The target is the bacterial Redox-active disulfide protein 2.

Target sequence: MVIQVMGGGCSKCETLLENVKEAVAHTGKTAEIQYVTDFAIIAGKGIMSTPALVIDGKVVSSGRVLKTKEIESLLG

Starting nanobody, numbered sequentially rather than by an antibody scheme: QVQLVESGGGLVRTGGSLRLSCAASGSLSDFYVMKWYRQAPGLQREWIATIISNGVTRYASSVEGRFTGSRENEETVYLYLNNLEPEDTAVYYCEVYDFDKEEDYWGQGTQVTVSS

All structures and outcomes here come from a prediction model and its scoring of the interface, and none is confirmed by experiment.

## Mutant 1: p.Phe99His

The substitution p.Phe99His, in the binder's CDR3, gives a poorer predicted binder. Phe99 rests against Glu70 and Leu74 on a target helix, whereas with histidine the model cannot place the nanobody confidently. A smaller, more polar ring is probably a weaker partner for the leucine. The starting design remains the running best.

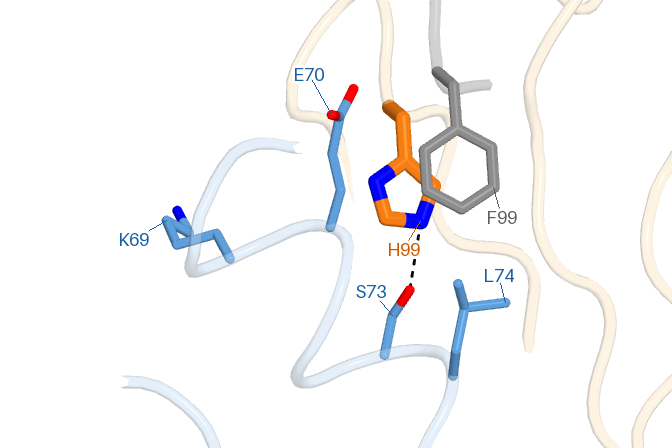
The p.Phe99His site, with the old side chain in gray, the new one in orange, and target residues Lys69, Glu70, Ser73 and Leu74 in blue. Here and below, any dashes link polar atoms that lie close in one sampled model; a bond that most other predictions lack is treated as absent in the text.

## Mutant 2: p.Asn54Asp and p.Arg58Ala

With p.Asn54Asp and p.Arg58Ala together in CDR2, predicted affinity falls. In the running best, Asn54 only grazes target Val59 and Val60, while Arg58 hydrogen bonds to the backbone of target Leu74 and Leu75. The mutant has no reliable binding geometry to inspect. Losing the arginine's bonds is a plausible cause, but the effects of the two substitutions cannot be separated, and neither is kept.

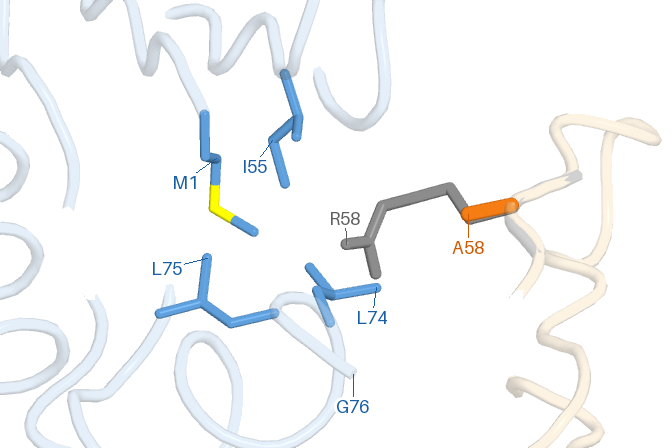
The p.Arg58Ala substitution, laid onto the earlier design's pose, near target Ile55, Leu74, Leu75 and Gly76.

## Mutant 3: p.Val56Ser

Predicted affinity is essentially unchanged by p.Val56Ser in CDR2. Valine lies against Lys58 on a target strand, and serine hardly reaches it. Meanwhile, the binder's framework residue Trp47 gains a hydrogen bond to the backbone of target Gly76. The loss and gain may cancel, or both may be minor. Val56 stays.

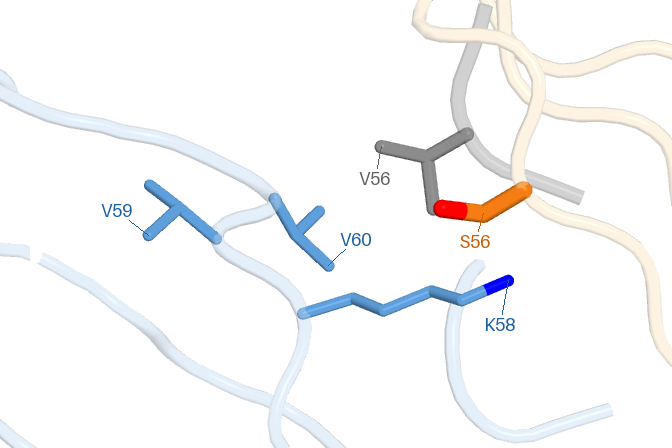
The p.Val56Ser site beside target Lys58, Val59 and Val60.

## Mutant 4: p.Arg58Lys

The CDR2 substitution p.Arg58Lys is inferior by the score and is dropped. Where arginine bonds to the backbone of target Leu74 and Leu75, lysine leaves the model unsure how the proteins meet. Since the charge is preserved, the likely difference is arginine's longer reach and flat guanidinium group, which can donate hydrogen bonds across a broad edge. Alanine lacks these features too.

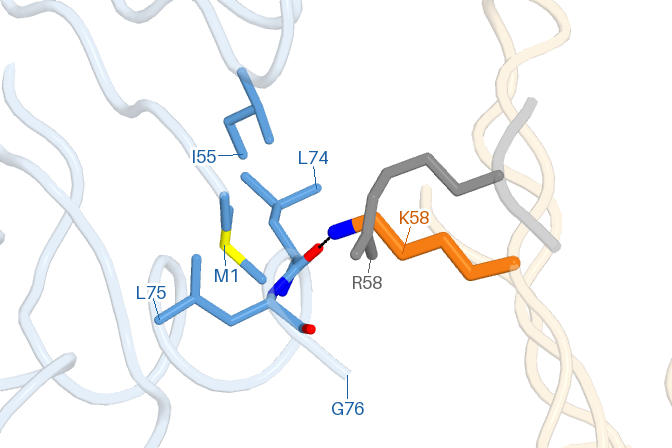
The p.Arg58Lys site with target Ile55, Leu74, Leu75 and Gly76.

## Mutant 5: p.Phe31Leu and p.Ile52Tyr

Combining p.Phe31Leu in CDR1 with p.Ile52Tyr in CDR2 makes a better predicted binder. Phe31 lies across target Ser61, Arg64 and Leu66, and the smaller leucine retains only Arg64. Tyr52 keeps isoleucine's contacts with target Val60 and Leu74 and adds a hydrogen bond to the Leu74 backbone.

Elsewhere, binder Arg58 settles against target Ile55, and binder Tyr97 extends to target Lys69 and Ser73. Binder Lys35 loses its packing with target Ser73, and binder Asp100 its salt bridge to target Arg64. Tyrosine's blend of nonpolar surface and hydrogen bonding is an appealing explanation, though this mutant alone cannot assign the credit. Both substitutions enter the running best.

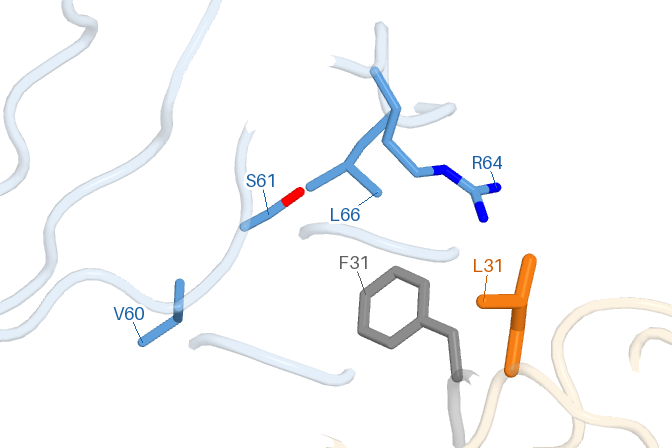
The p.Phe31Leu site with target Val60, Ser61, Arg64 and Leu66.

## Mutant 6: p.Lys101Arg

With p.Lys101Arg in CDR3, the nanobody is about as likely to bind, by the model. Neither side chain makes a lasting contact with the target, so exchanging one positive residue for another presumably goes unnoticed at the interface. Lys101 is retained.

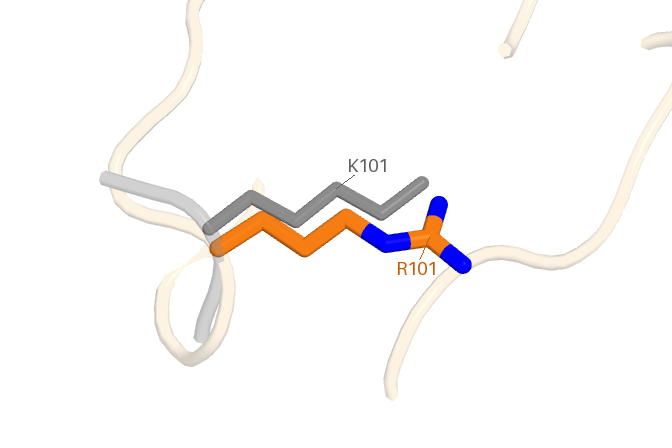
The p.Lys101Arg site, with no target residue close enough to draw.

## Mutant 7: p.Tyr52Glu

Predicted affinity falls sharply with p.Tyr52Glu in CDR2. The tyrosine that covers target Val60 and Leu74 and bonds to the Leu74 backbone is gone, and no trustworthy complex emerges. Burying a charge against nonpolar side chains is costly, which probably makes glutamate a bad match for this patch. The running best keeps Tyr52.

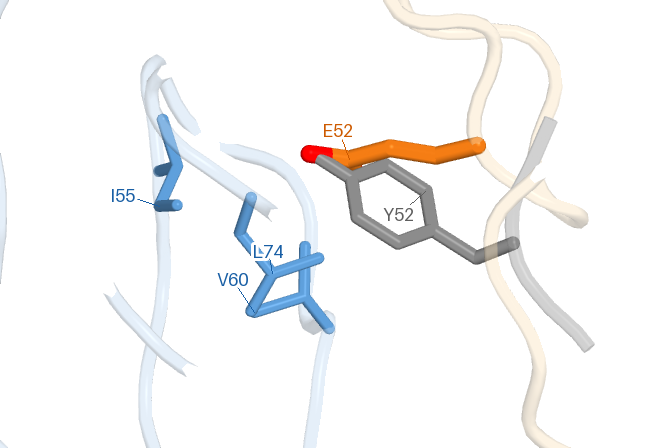
The p.Tyr52Glu site facing target Ile55, Val60 and Leu74.

## Mutant 8: p.Val33Ala

The CDR1 substitution p.Val33Ala is superior by the score. Valine presses against Ser73 and Leu74 on the target helix, while alanine just brushes Leu74. Binder Phe99 also gains contact with target Arg64. A smaller side chain may give neighboring loops room to settle, so less contact at one position need not harm the whole interface. Ala33 is carried forward.

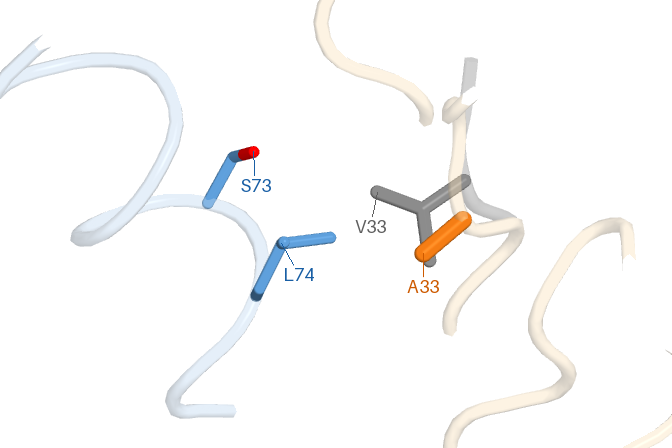
The p.Val33Ala site next to target Ser73 and Leu74.

## Mutant 9: p.Leu28Ile and p.Glu102Asp

Pairing p.Leu28Ile in CDR1 with p.Glu102Asp in CDR3 leaves the nanobody less likely to bind, by the model. Binder position 28 has no consistent target partner with either residue. Glu102 forms a salt bridge with target Lys67, but the shorter aspartate lies against target Lys69 and pairs with that instead. The switch is the more obvious suspect, although a double mutant cannot establish it. Both substitutions are set aside.

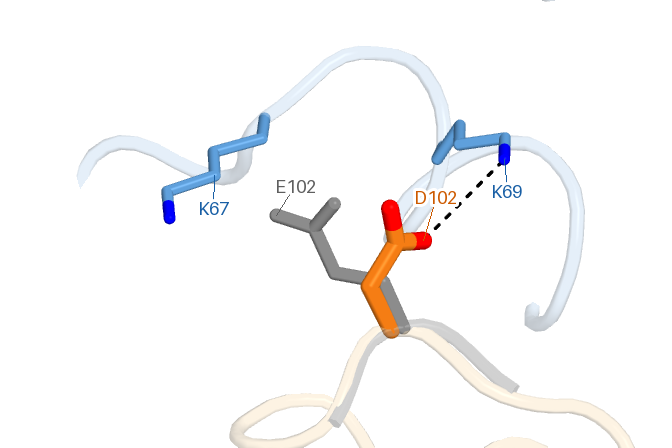
The p.Glu102Asp site with target Lys67 and Lys69.

## Mutant 10: p.Leu28Ile

On its own, p.Leu28Ile leaves predicted affinity about level. Isoleucine engages the target no more than leucine does, and a new contact between binder Tyr32 and target Arg64 brings no evident benefit. This points to the aspartate as the source of the previous decline. Leu28 stays.

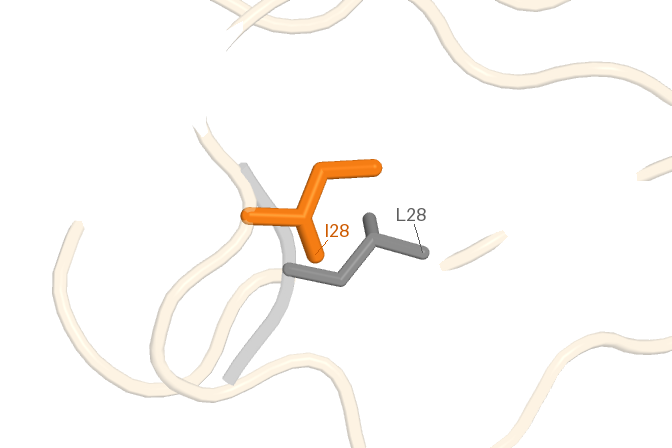
The p.Leu28Ile site, with no target residue near enough to be shown.

## Mutant 11: p.Glu102Asp

Taken alone, p.Glu102Asp yields a much poorer predicted binder. The salt bridge again moves from target Lys67, in a loop, to Lys69, in the helix. Binder Arg58 also loses a hydrogen bond to the backbone of target Gly76, and binder Phe99 parts from target Arg64. Glutamate's extra methylene probably provides the reach to Lys67, and pairing with another lysine appears to be no substitute. Glu102 is kept.

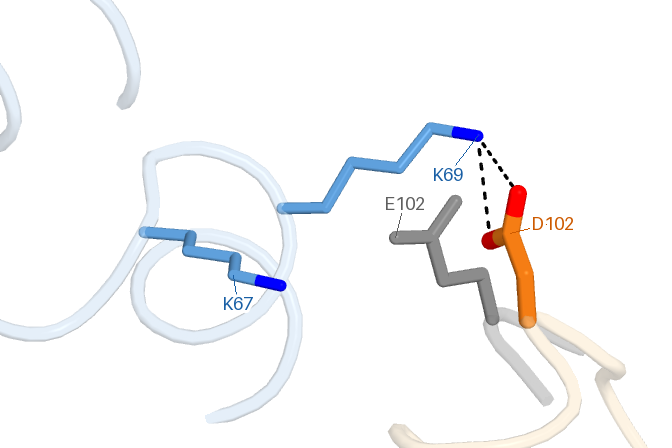
Target Lys67 and Lys69 around the p.Glu102Asp substitution.

## Mutant 12: p.Tyr52Ile

Predicted affinity decreases when p.Tyr52Ile restores the original CDR2 residue. Isoleucine still sits against target Val60 and Leu74, but its side chain cannot bond to the Leu74 backbone. Binder Asn54 shifts its hydrogen bond from the backbone of target Val59 to that of Val60, binder Arg58 loses its bond to target Gly76, and binder Lys35 regains packing with target Ser73.

This reversal isolates position 52 and suggests that tyrosine contributes to the gain in mutant 5. It remains in the running best.

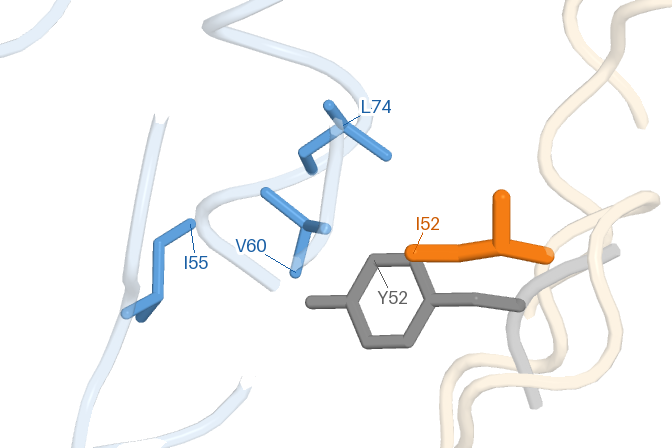
The p.Tyr52Ile site with target Ile55, Val60 and Leu74.

## Mutant 13: p.Leu31Gly

The nanobody carrying p.Leu31Gly in CDR1 is far inferior by the score. Leucine leans on target Arg64, whereas glycine, having no side chain, holds no stable contact. The lost packing is a likely cause, and glycine's flexibility may also loosen the loop. Leu31 is retained.

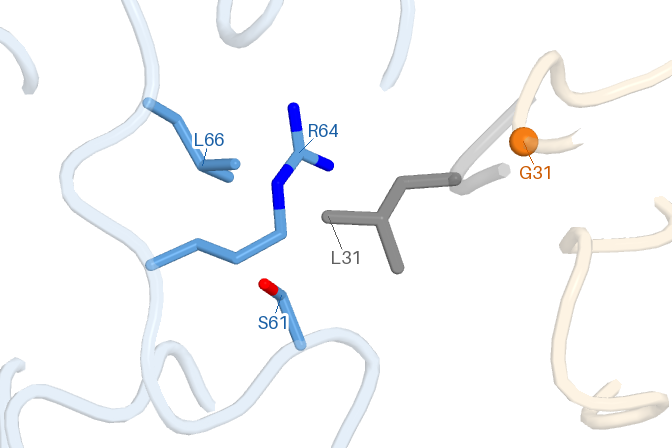
The p.Leu31Gly site near target Ser61, Arg64 and Leu66.

## Mutant 14: p.Thr50Ser

With p.Thr50Ser in CDR2, predicted affinity rises. Both residues only skim target Gly76, so the local contact does not explain the result. Farther away, binder Ala33 closes onto target Leu74 and binder Asp104 forms a salt bridge with target Lys69. Binder Arg58 gives up its bond to target Gly76, and binder Phe99 its contact with target Arg64. Removing a methyl group may let the nanobody seat itself a little differently. Ser50 joins the running best.

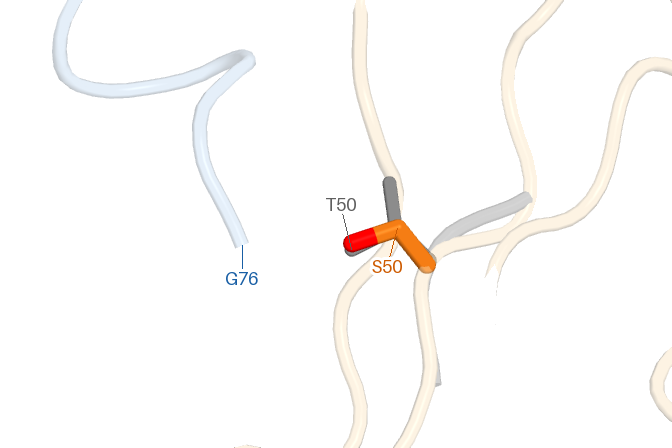
The p.Thr50Ser site beside target Gly76.

## Mutant 15: p.Leu31Asp

The CDR1 substitution p.Leu31Asp makes the nanobody much less likely to bind, by the model. Aspartate stays against target Arg64 and even forms a salt bridge with it, but binder Asp30 loses its own bridge to that arginine. Binder Ala33 also loses its packing against target Leu74, while binder Arg58 gains a bond to the backbone of target Leu75.

The new bridge seems merely to displace an existing one, while putting two negative charges side by side. Together with the glycine result, this suggests that position 31 needs nonpolar bulk. Leucine stays.

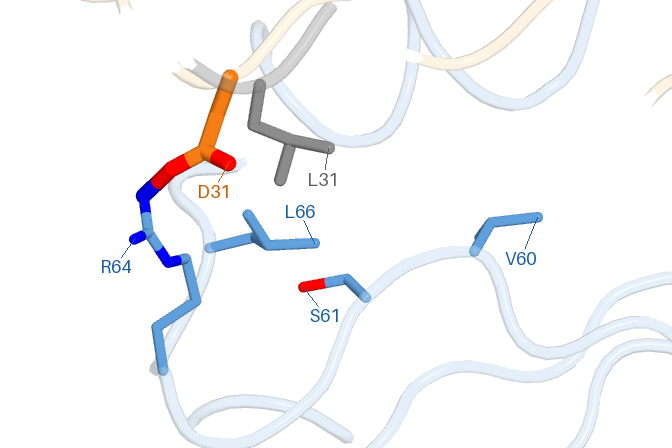
The p.Leu31Asp site with target Val60, Ser61, Arg64 and Leu66.

## Mutant 16: p.Tyr52Ile

Repeated in the binder that now carries Ser50, p.Tyr52Ile causes a large decrease in predicted affinity. Contact with target Val60 and Leu74 again survives without tyrosine's hydrogen bond. The binder also loses the salt bridges from Asp30 to target Arg64 and from Asp104 to target Lys69, along with Ala33's packing against target Leu74.

New bonds from binder Asn54 and Arg58 to the target backbone, and renewed contact between binder Phe99 and target Arg64, do not compensate. Tyr52 may help set the orientation that distant contacts depend on, and it is kept.

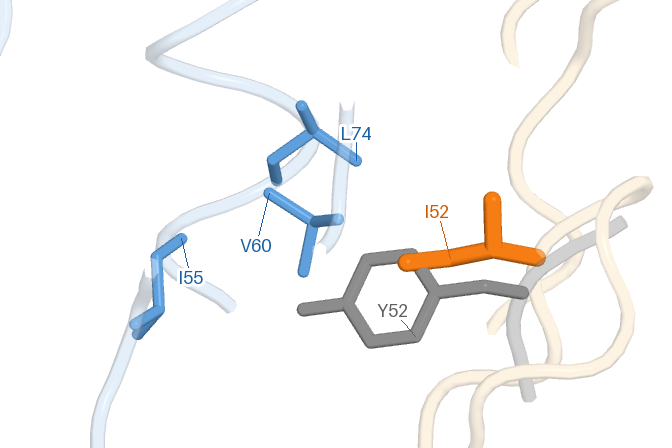
Target Ile55, Val60 and Leu74 around the p.Tyr52Ile substitution.

## Mutant 17: p.Glu102Asp

On the same running best, p.Glu102Asp again gives a poorer predicted binder and is discarded. Aspartate trades target Lys67 for Lys69, binder Asp104 loses its bridge to that same Lys69, and binder Ala33 eases off target Leu74. The longer glutamate appears to let each acidic residue have a lysine of its own.

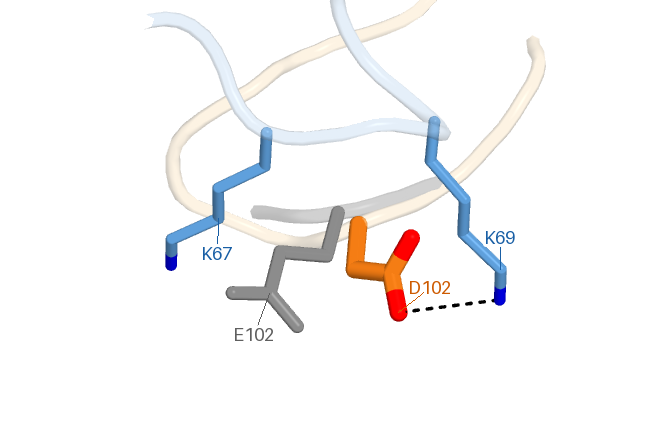
A close view of p.Glu102Asp with target Lys67 and Lys69.

## The resulting design

The overall best is mutant 14, which carries p.Phe31Leu, p.Val33Ala, p.Thr50Ser and p.Ile52Tyr. It is a far better predicted binder than the starting nanobody, and its interface is modelled with confidence.

Final sequence: QVQLVESGGGLVRTGGSLRLSCAASGSLSDLYAMKWYRQAPGLQREWIASIYSNGVTRYASSVEGRFTGSRENEETVYLYLNNLEPEDTAVYYCEVYDFDKEEDYWGQGTQVTVSS

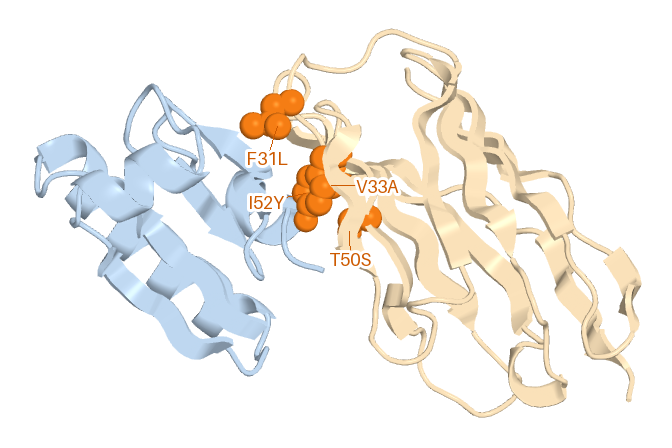
The whole final complex, with the target in pale blue, the binder in pale orange and the side chains that differ from the start as orange spheres.

## What this target wants from a binder

The predictions favor aromatic side chains around target Leu74. Binder Tyr52 covers it and target Val60 while bonding to the backbone, and both isoleucine and glutamate fare worse there. Binder Phe99 is preferred over histidine against the helix, where binder Tyr97 also lies. At binder positions 33 and 50, the smaller alanine and serine are favored over their branched counterparts, perhaps because they leave room for a closer fit.

Around this patch, the predictions favor a separate acidic partner for each of target Arg64, Lys67 and Lys69, supplied by binder Asp30, Glu102 and Asp104 respectively. Of these, only position 102 is tested directly, and it needs glutamate's length. Binder position 31 does well with leucine against target Arg64, although its advantage over phenylalanine is never isolated. Binder position 58 favors arginine, which ends up against target Ile55 and paired with target Asp56. Conservative changes at binder positions 28 and 101, and serine at 56, matter little.

By the model, the things to avoid are a negative charge on the nonpolar patch, glycine or aspartate at binder position 31, and acidic residues that compete for one partner. Matching charge alone is not enough either: lysine for binder Arg58 and aspartate for binder Glu102 both lower predicted affinity.